Student: This site mixes greasy helix surfaces with a strand and loops bearing both positive and negative charges. How can a nanobody suit all of that?

The target, a bacterial polymerase beta nucleotidyltransferase domain-containing protein: MNSDLSHETLIHRLQTFFVHNHEGIVCAYLYGSVARGEAHRDSDIDIAVLYVEEPPPTLDGLGLDLGSALEQYVGQPVDVAVLNRAPVDLVHRVLRDGQLLCDHNPSARIRFEVQARNAYFDLLPYLRQYRRVTRSSKP

The starting nanobody: EVQLVESGGGLVQTGDSLRLSCAASGSIFAFYSMAWFRQAPGKQRELVARVSILFPPTYADFAKVRFTISRDTAKQTVYLQMSSLRPEDTAVYYCAVEDGYRNYWGQGTQVTVSS

Modelled complex:
């Protein structure tokens, strides 16, 4: 039923959600296939959120409460990545491809984005080394 | 797919030190947040320490003074240096990789601290 929402309507609903549900949130992004315009009706909605302070982990994972609330609100499966604990390459992809849904603290967001970009570039030699080793060990 | 192998556990006496190691393979370890958790018999698994690239390390209250988490990016290994061990530290210690969504667990290594 809600899987028939248009792209524009979905983005507007997501933005509205974060107007009313912003406790402890610096910013949030829509990313993945939906953000790139490559989604089909079975695609999950990928949300990334940056918190002011890292939430304590649950045994089942991170961001599950927010994900459940978003899923209930939009009527489609939602995966939430908590950027405070995301790997640097995932953060890089979110910043490259993502669409900002909310920005409750622009200074903190910008500081995070700069730190993430710098960390990604600092790790590129390790990525190149890993890719070379992985290719060499393939049959 | 990331594979995690913990080592360094064993039987020690109160006051001893141990260093646990967690070797990661099959993925780029340097990009990930890594953590140590522990589970004593009959208890829930609990965080011991976490290290990430973007944020400072975090420690559980019981670990702040006595334990140190560190990583060696070139070796794709995370360490937990445990000092001044006590019987209540007896537990299976688990390495975890955090991908921003969930934890991925190793098999665990037993630490037993006798009086």
């Amino acid at each position: 039923m809600n899987s028939d929402l248009s792209h524009e309507t979905l983005i507007h609903r997501l933005q509205t959600f974060f107007v009313h549900n912003h406790e402890g949130i610096v910013c949030a992004y829509l990313y993945g296939s939906v953000a790139r315009g490559e989604a089909h009706r079975d695609s999950d909605i990928d949300i990334a959120v940056l918190y002011v302070e890292e939430p304590p982990p649950t045994l089942d994972g991170l961001g599950l409460d927010l994900g459940s609330a978003l899923e209930q609100y939009v009527g489609q499966p939602v995966d939430v990545a908590v950027l405070n604990r995301a790997p640097v390459d995932l953060v890089h992809r979110v910043l490259r491809d993502g669409q900002l849904l909310c920005d409750h603290n622009p200074s903190a967001r910008i500081r995070f984005e700069v730190q993430a970009r710098n960390a990604y570039f600092d790790l590129l030699p390790y990525l190149r080394q890993y890719r070379r080793v992985t290719r060499s060990s393939k049959p | 797919e990331v594979q995690l192998v913990e080592s360094g556990g064993g039987l020690v006496q109160t006051g001893d030190s141990l260093r646990l190691s967690c070797a990661a393979s099959g993925s780029i370890f340097a990009f990930y947040s890594m953590a140590w958790f522990r589970q004593a018999p009959g208890k829930q698994r609990e965080l011991v320490a976490r290290v990430s690239i973007l944020f400072p390390p975090t420690y559980a209250d019981f670990a702040k003074v006595r334990f140190t988490i560190s990583r060696d990016t070139a070796k794709q290994t995370v360490y937990l240096q445990m000092s001044s061990l006590r019987p209540e530290d007896t537990a299976v210690y688990y390495c975890a990789v955090e991908d921003g969504y969930r934890n991925y667990w190793g098999q665990g290594t037993q630490v037993t601290v006798s009086s």

Tutor: It has to balance nonpolar packing with the needs of polar groups. All structures and outcomes here are computed by comparing predicted interfaces, not measured. Numbering is sequential along each chain, not an antibody scheme. The parent sequence means the best design so far.

Student: In the first trial, does I53L/D99E/N103S gain or lose affinity?

Tutor: It loses a great deal of predicted affinity. In the parent, CDR2's I53 rests against target V88 and L123, while CDR3's D99 and N103 only graze the target. The variant has no reliable pose, so no single swap can be blamed.

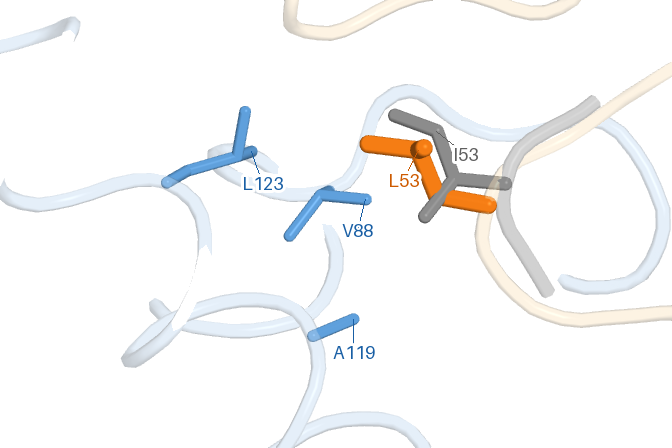
I53L beside target V88, A119 and L123, with the old side chain gray, the new one orange and target residues blue. Each close-up shows one of several predicted models, with close polar atoms joined by dashes; the text counts only contacts that most of the models share.

Student: If the binder carried S27W/L54T/Y101M, would binding strengthen?

Tutor: No, it is predicted to weaken. CDR1's position 27 loses its backbone hydrogen bond to target Y130. In CDR2, threonine keeps target F112 but gives up V88 and A116. In CDR3, methionine still meets target V80 and A81 but loses L90 and the hydrogen bonds to Y31 and L62. Any of these could matter.

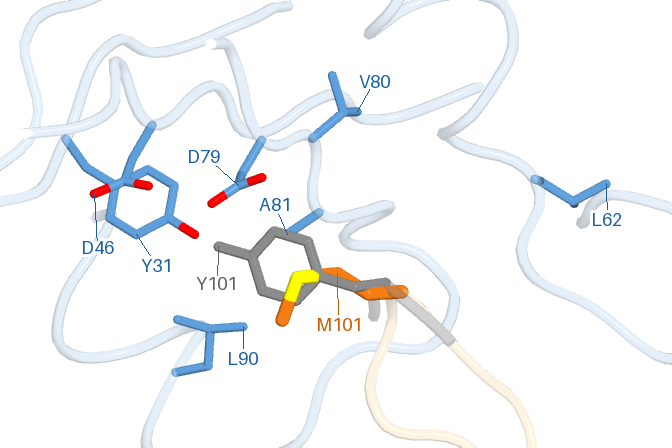
Y101M near target Y31, L62, V80, A81 and L90.

Student: Which direction does binding move with T58E?

Tutor: Upward, in the prediction. This CDR2 threonine has no steady contact, and the glutamate lands near target E54, a like charge, so the contacts don't explain the gain. T58E enters the parent sequence.

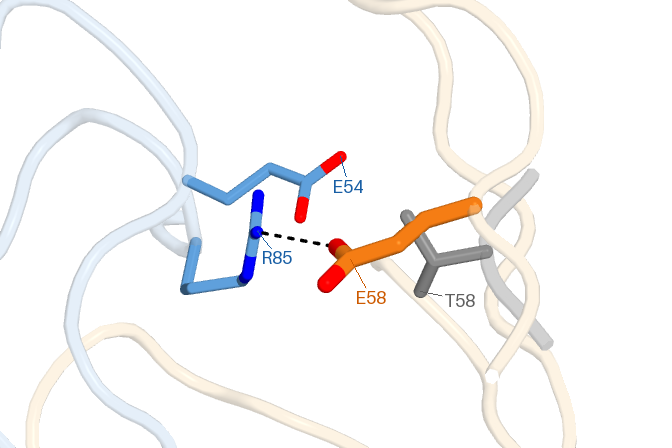
T58E with target E54 and R85.

Student: Suppose the parent acquires S33N. Where would binding go?

Tutor: Probably nowhere; the prediction stays flat. The CDR1 serine skims target R85, and asparagine hydrogen-bonds to its backbone. Binder I53 loses target L123, however, so gains and losses may cancel. S33 stays.

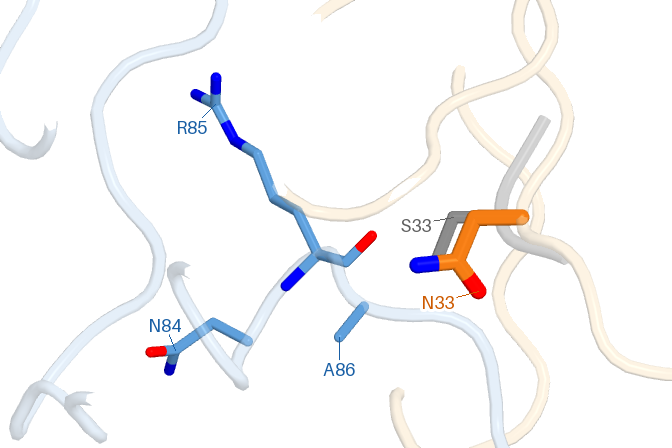
S33N beside target N84, R85 and A86.

Student: Is the I28P variant a stronger binder?

Tutor: No, it is expected to bind about as well. In CDR1, isoleucine lies against target Y126 and Y130, and proline against L127 and Y130. Either nonpolar side chain seems to suit this helix, and the parent is unchanged.

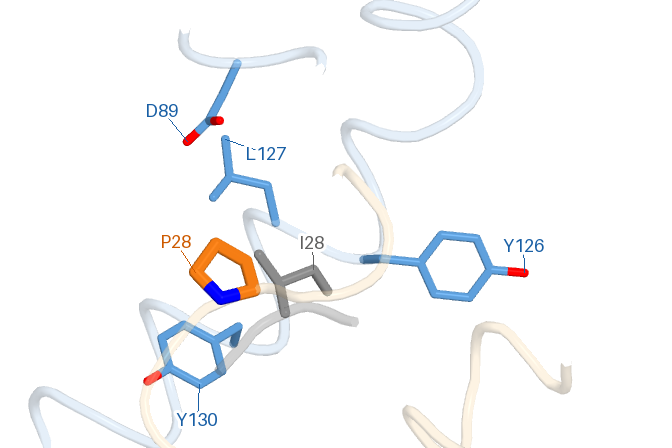
I28P with target Y126, L127 and Y130.

Student: Does E98G gain or lose affinity?

Tutor: Predicted affinity falls sharply. CDR3's glutamate lies against target R85, which glycine hardly reaches. Losing an acidic partner for that arginine, or loosening the loop, may be the cost.

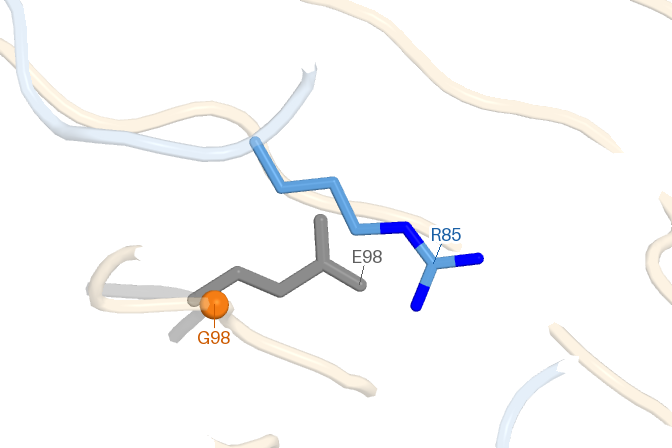
E98G beside target R85.

Student: Would R50K strengthen binding?

Tutor: No, modelled binding becomes much weaker. CDR2's arginine packs against target R85 despite their shared charge. Lysine keeps the repulsion and loses the packing, perhaps because it lacks arginine's flat, stackable tip.

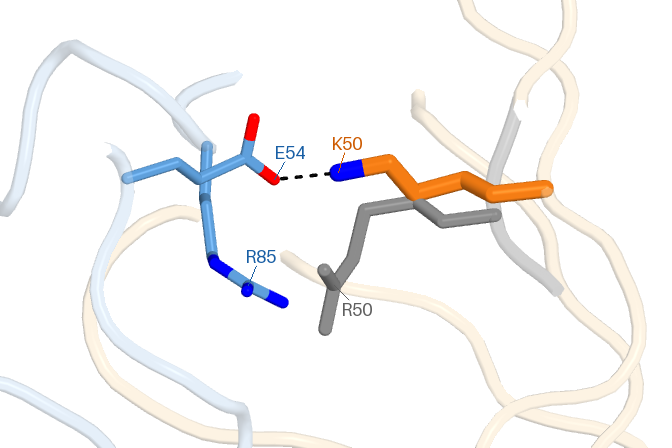
R50K with target E54 and R85.

Student: Which way does binding move with S27T/S33D/L54A?

Tutor: Steeply downward, by prediction. The parent's serines only brush target Y130 and R85, while its L54 covers target V88, F112 and A116. Shrinking that leucine could hurt, but with no trustworthy pose the cause stays open.

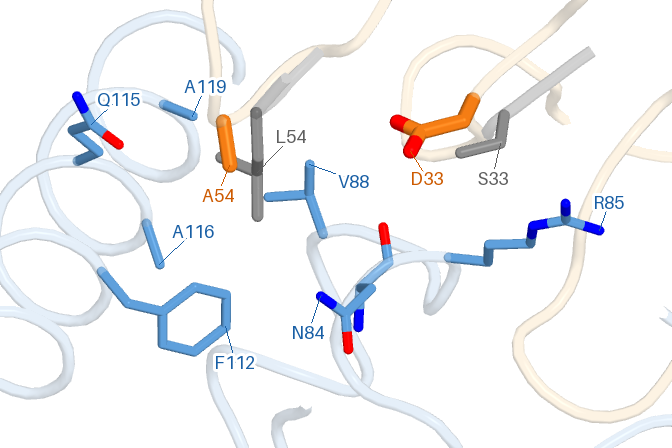
L54A and S33D near target R85, V88, F112 and A116.

Student: If the parent acquires S27Y/Y32R/G100R, where would binding go?

Tutor: Downward, the prediction says. Binder Y27 gains a backbone hydrogen bond to target Y130, and the new arginines at 32 and 100 form salt bridges with target D89 and D79, respectively. But CDR3's G100 backbone bonds to target V82 and R85 vanish, and binder Y101 loses target Y31 and V80. The new bonds may not repay that disruption.

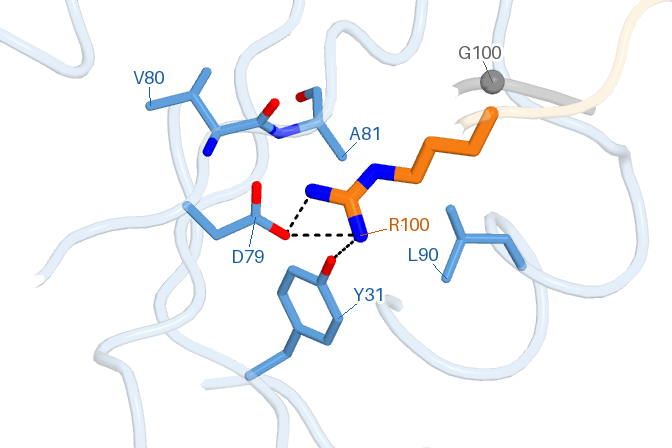
G100R near target Y31, D79 and A81, with the old binder laid onto the new pose.

Student: Is Y101W a stronger binder?

Tutor: No, its computed binding is similar. Tryptophan keeps the backbone bond to target L62 and packing on A81 and L90, while its side-chain hydrogen bond goes to D79 instead of Y31. Another aromatic donor apparently serves. The parent keeps tyrosine.

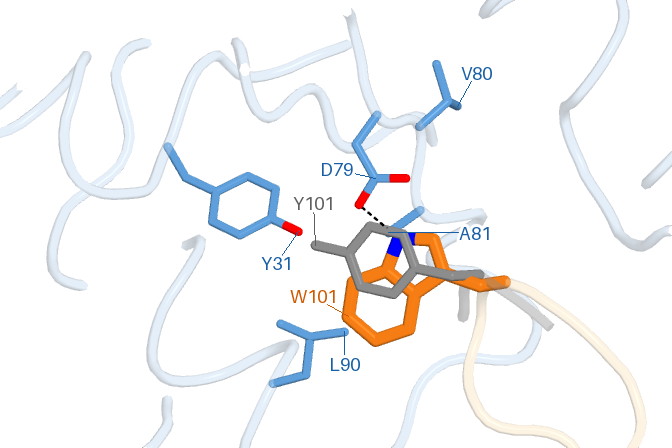
Y101W among target Y31, D79, A81 and L90.

Student: Does Y101D gain or lose affinity?

Tutor: It loses heavily in predicted affinity. Aspartate holds none of tyrosine's contacts. A short, charged side chain probably cannot cover target V80, A81 and L90, and target D79 may repel it.

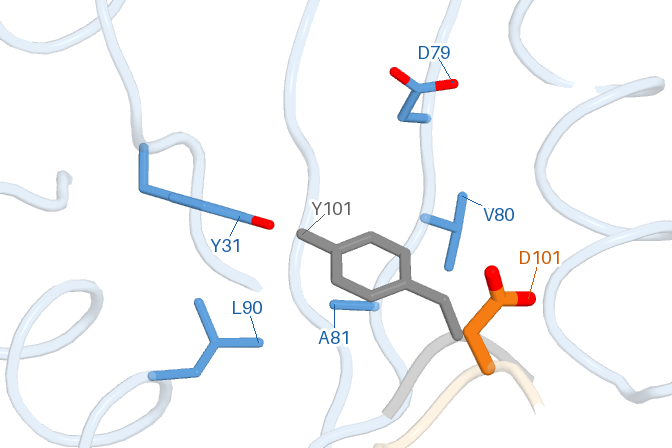
Y101D among target D79, V80, A81 and L90.

Student: If the binder carried G100D, would binding strengthen?

Tutor: No, it is expected to weaken greatly. Aspartate touches target A81 but forfeits glycine's backbone bonds to target V82 and R85, and binder E98 and Y101 lose contacts too. Arginine showed the same pattern, suggesting that this close backbone approach leaves little room for a side chain of either charge.

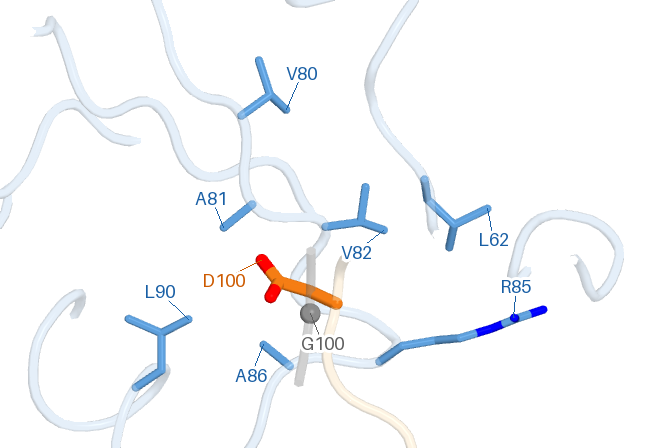
G100D near target A81, V82 and R85.

Student: Which direction does binding move with I28P/F31L/I53P?

Tutor: Strongly upward in the prediction, and all three swaps join the parent sequence. Binder P28 adds target L127 to Y126 and Y130. CDR1's L31 keeps phenylalanine's backbone bond to target V88 and its packing on D89, L123 and L127, and adds packing on V88. Binder P53 keeps target V88 but leaves L123. Binder F29's backbone and framework Q76 now hydrogen-bond to target Y126.

The loops may settle more snugly on the helices. I28P alone was neutral, so the gain presumably needs at least one of the other swaps.

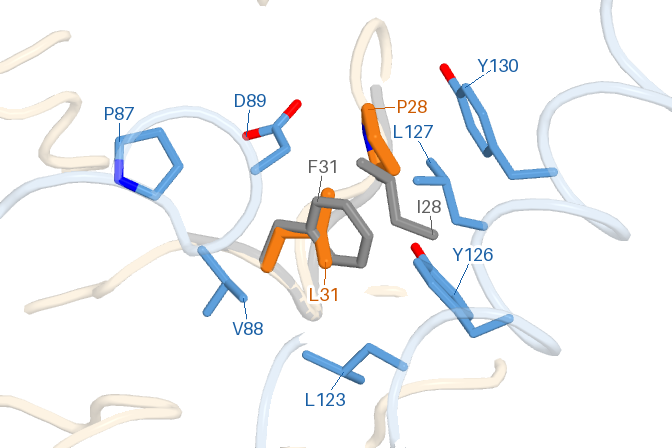
F31L and I28P with target V88, L123, Y126, L127 and Y130.

Student: Suppose this parent acquires P28L/F29I/A30P. Where would binding go?

Tutor: Probably nowhere, as modelled. Binder L28 keeps proline's partners, and P30 rests on target Y126 as alanine does. Position 29 loses its backbone bond to that tyrosine with no evident net cost. The parent stands.

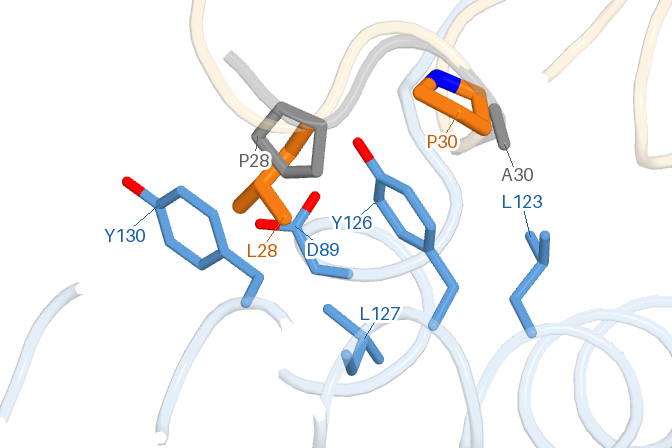
P28L and A30P with target Y126, L127 and Y130.

Student: Is P28A/F29Y/F55V a stronger binder?

Tutor: No, it is predicted to be weaker. Binder A28 reaches only target Y130, Y29 lacks the backbone bond to target Y126, and CDR2's V55 abandons target N84 and F112. That bond seemed dispensable in the previous trial, so reduced packing is the likelier cause.

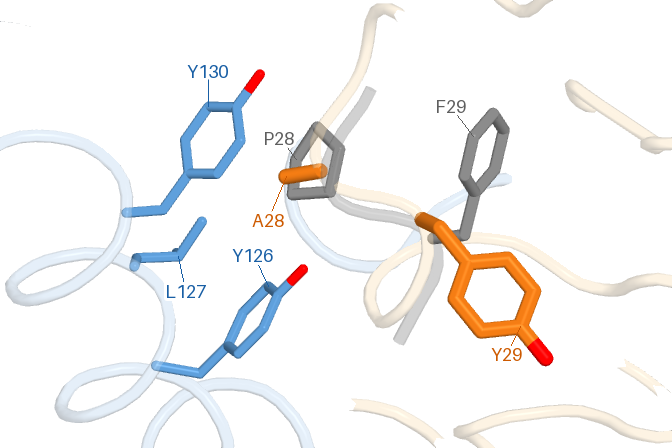
P28A and F29Y with target Y126, L127 and Y130.

Student: Does L31M gain or lose affinity?

Tutor: Neither; predicted affinity is conserved. Methionine keeps the backbone bond to target V88 and packing on D89, L123 and L127, trading V88 packing for Y120. A flexible nonpolar chain seems to fit too. Leucine stays.

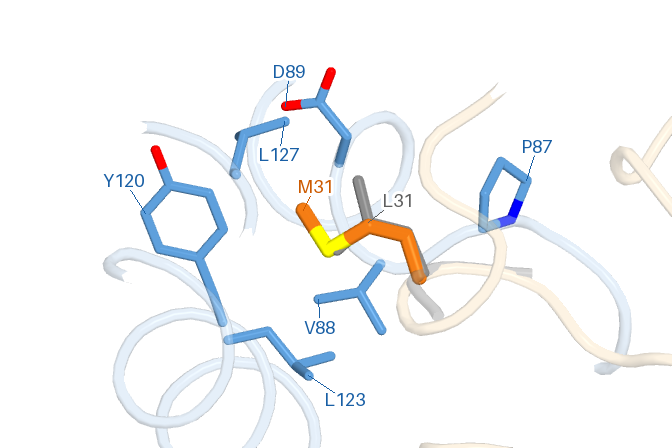
L31M among target V88, Y120, L123 and L127.

Student: Would L54S strengthen binding?

Tutor: No, computed binding weakens. Leucine sits against target V88 and A116, whereas small, polar serine makes only glancing contacts. This suggests the patch needs nonpolar bulk, consistent with the earlier variants carrying threonine or alanine here.

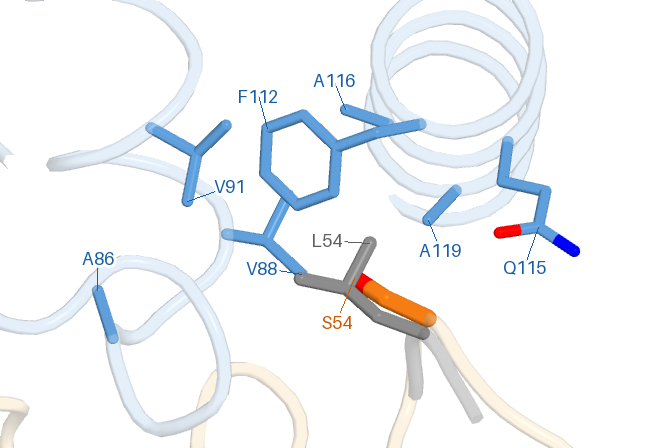
L54S near target V88, Q115, A116 and A119.

Student: Which way does binding move with F55Y?

Tutor: Nowhere; the prediction is level. Both rings lie against target N84 and F112, and the added hydroxyl finds no hydrogen bond to the target. Phenylalanine stays.

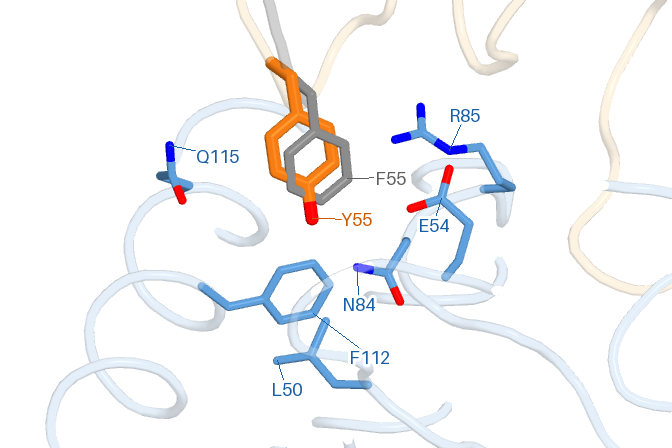
F55Y with target N84 and F112.

Student: Which design is best overall?

Tutor: The one carrying I28P/F31L/I53P/T58E. Its modelled interface is confident, and its predicted binding far exceeds that of the start. In this complex, binder E58 and E98 both form salt bridges with target R85, which may help explain T58E.

Its sequence: EVQLVESGGGLVQTGDSLRLSCAASGSPFALYSMAWFRQAPGKQRELVARVSPLFPPEYADFAKVRFTISRDTAKQTVYLQMSSLRPEDTAVYYCAVEDGYRNYWGQGTQVTVSS

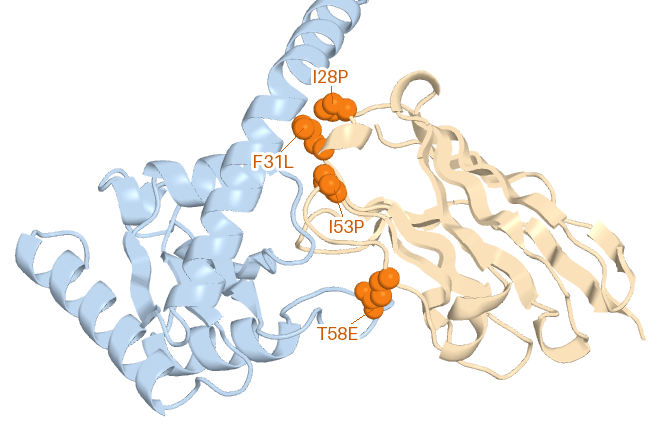
The final complex, with the target pale blue, the binder pale orange and side chains that differ from the start as orange spheres.

Student: So what does this target want from a binder?

Tutor: The predictions favor nonpolar cover for its helices: proline or leucine at binder position 28 against target Y126, L127 and Y130, leucine or methionine at 31 near target V88 and L123, and leucine at 54 against target V88 and A116. Proline at 53 belongs to the best combination, and phenylalanine or tyrosine at 55 suits target F112.

Around target R85, they favor binder R50, E58 and E98. Along the strand, they favor glycine at binder 100 for backbone pairing and tyrosine or tryptophan at 101. They argue against lysine at 50, serine at 54, glycine at 98, a charged side chain at 100 and aspartate at 101.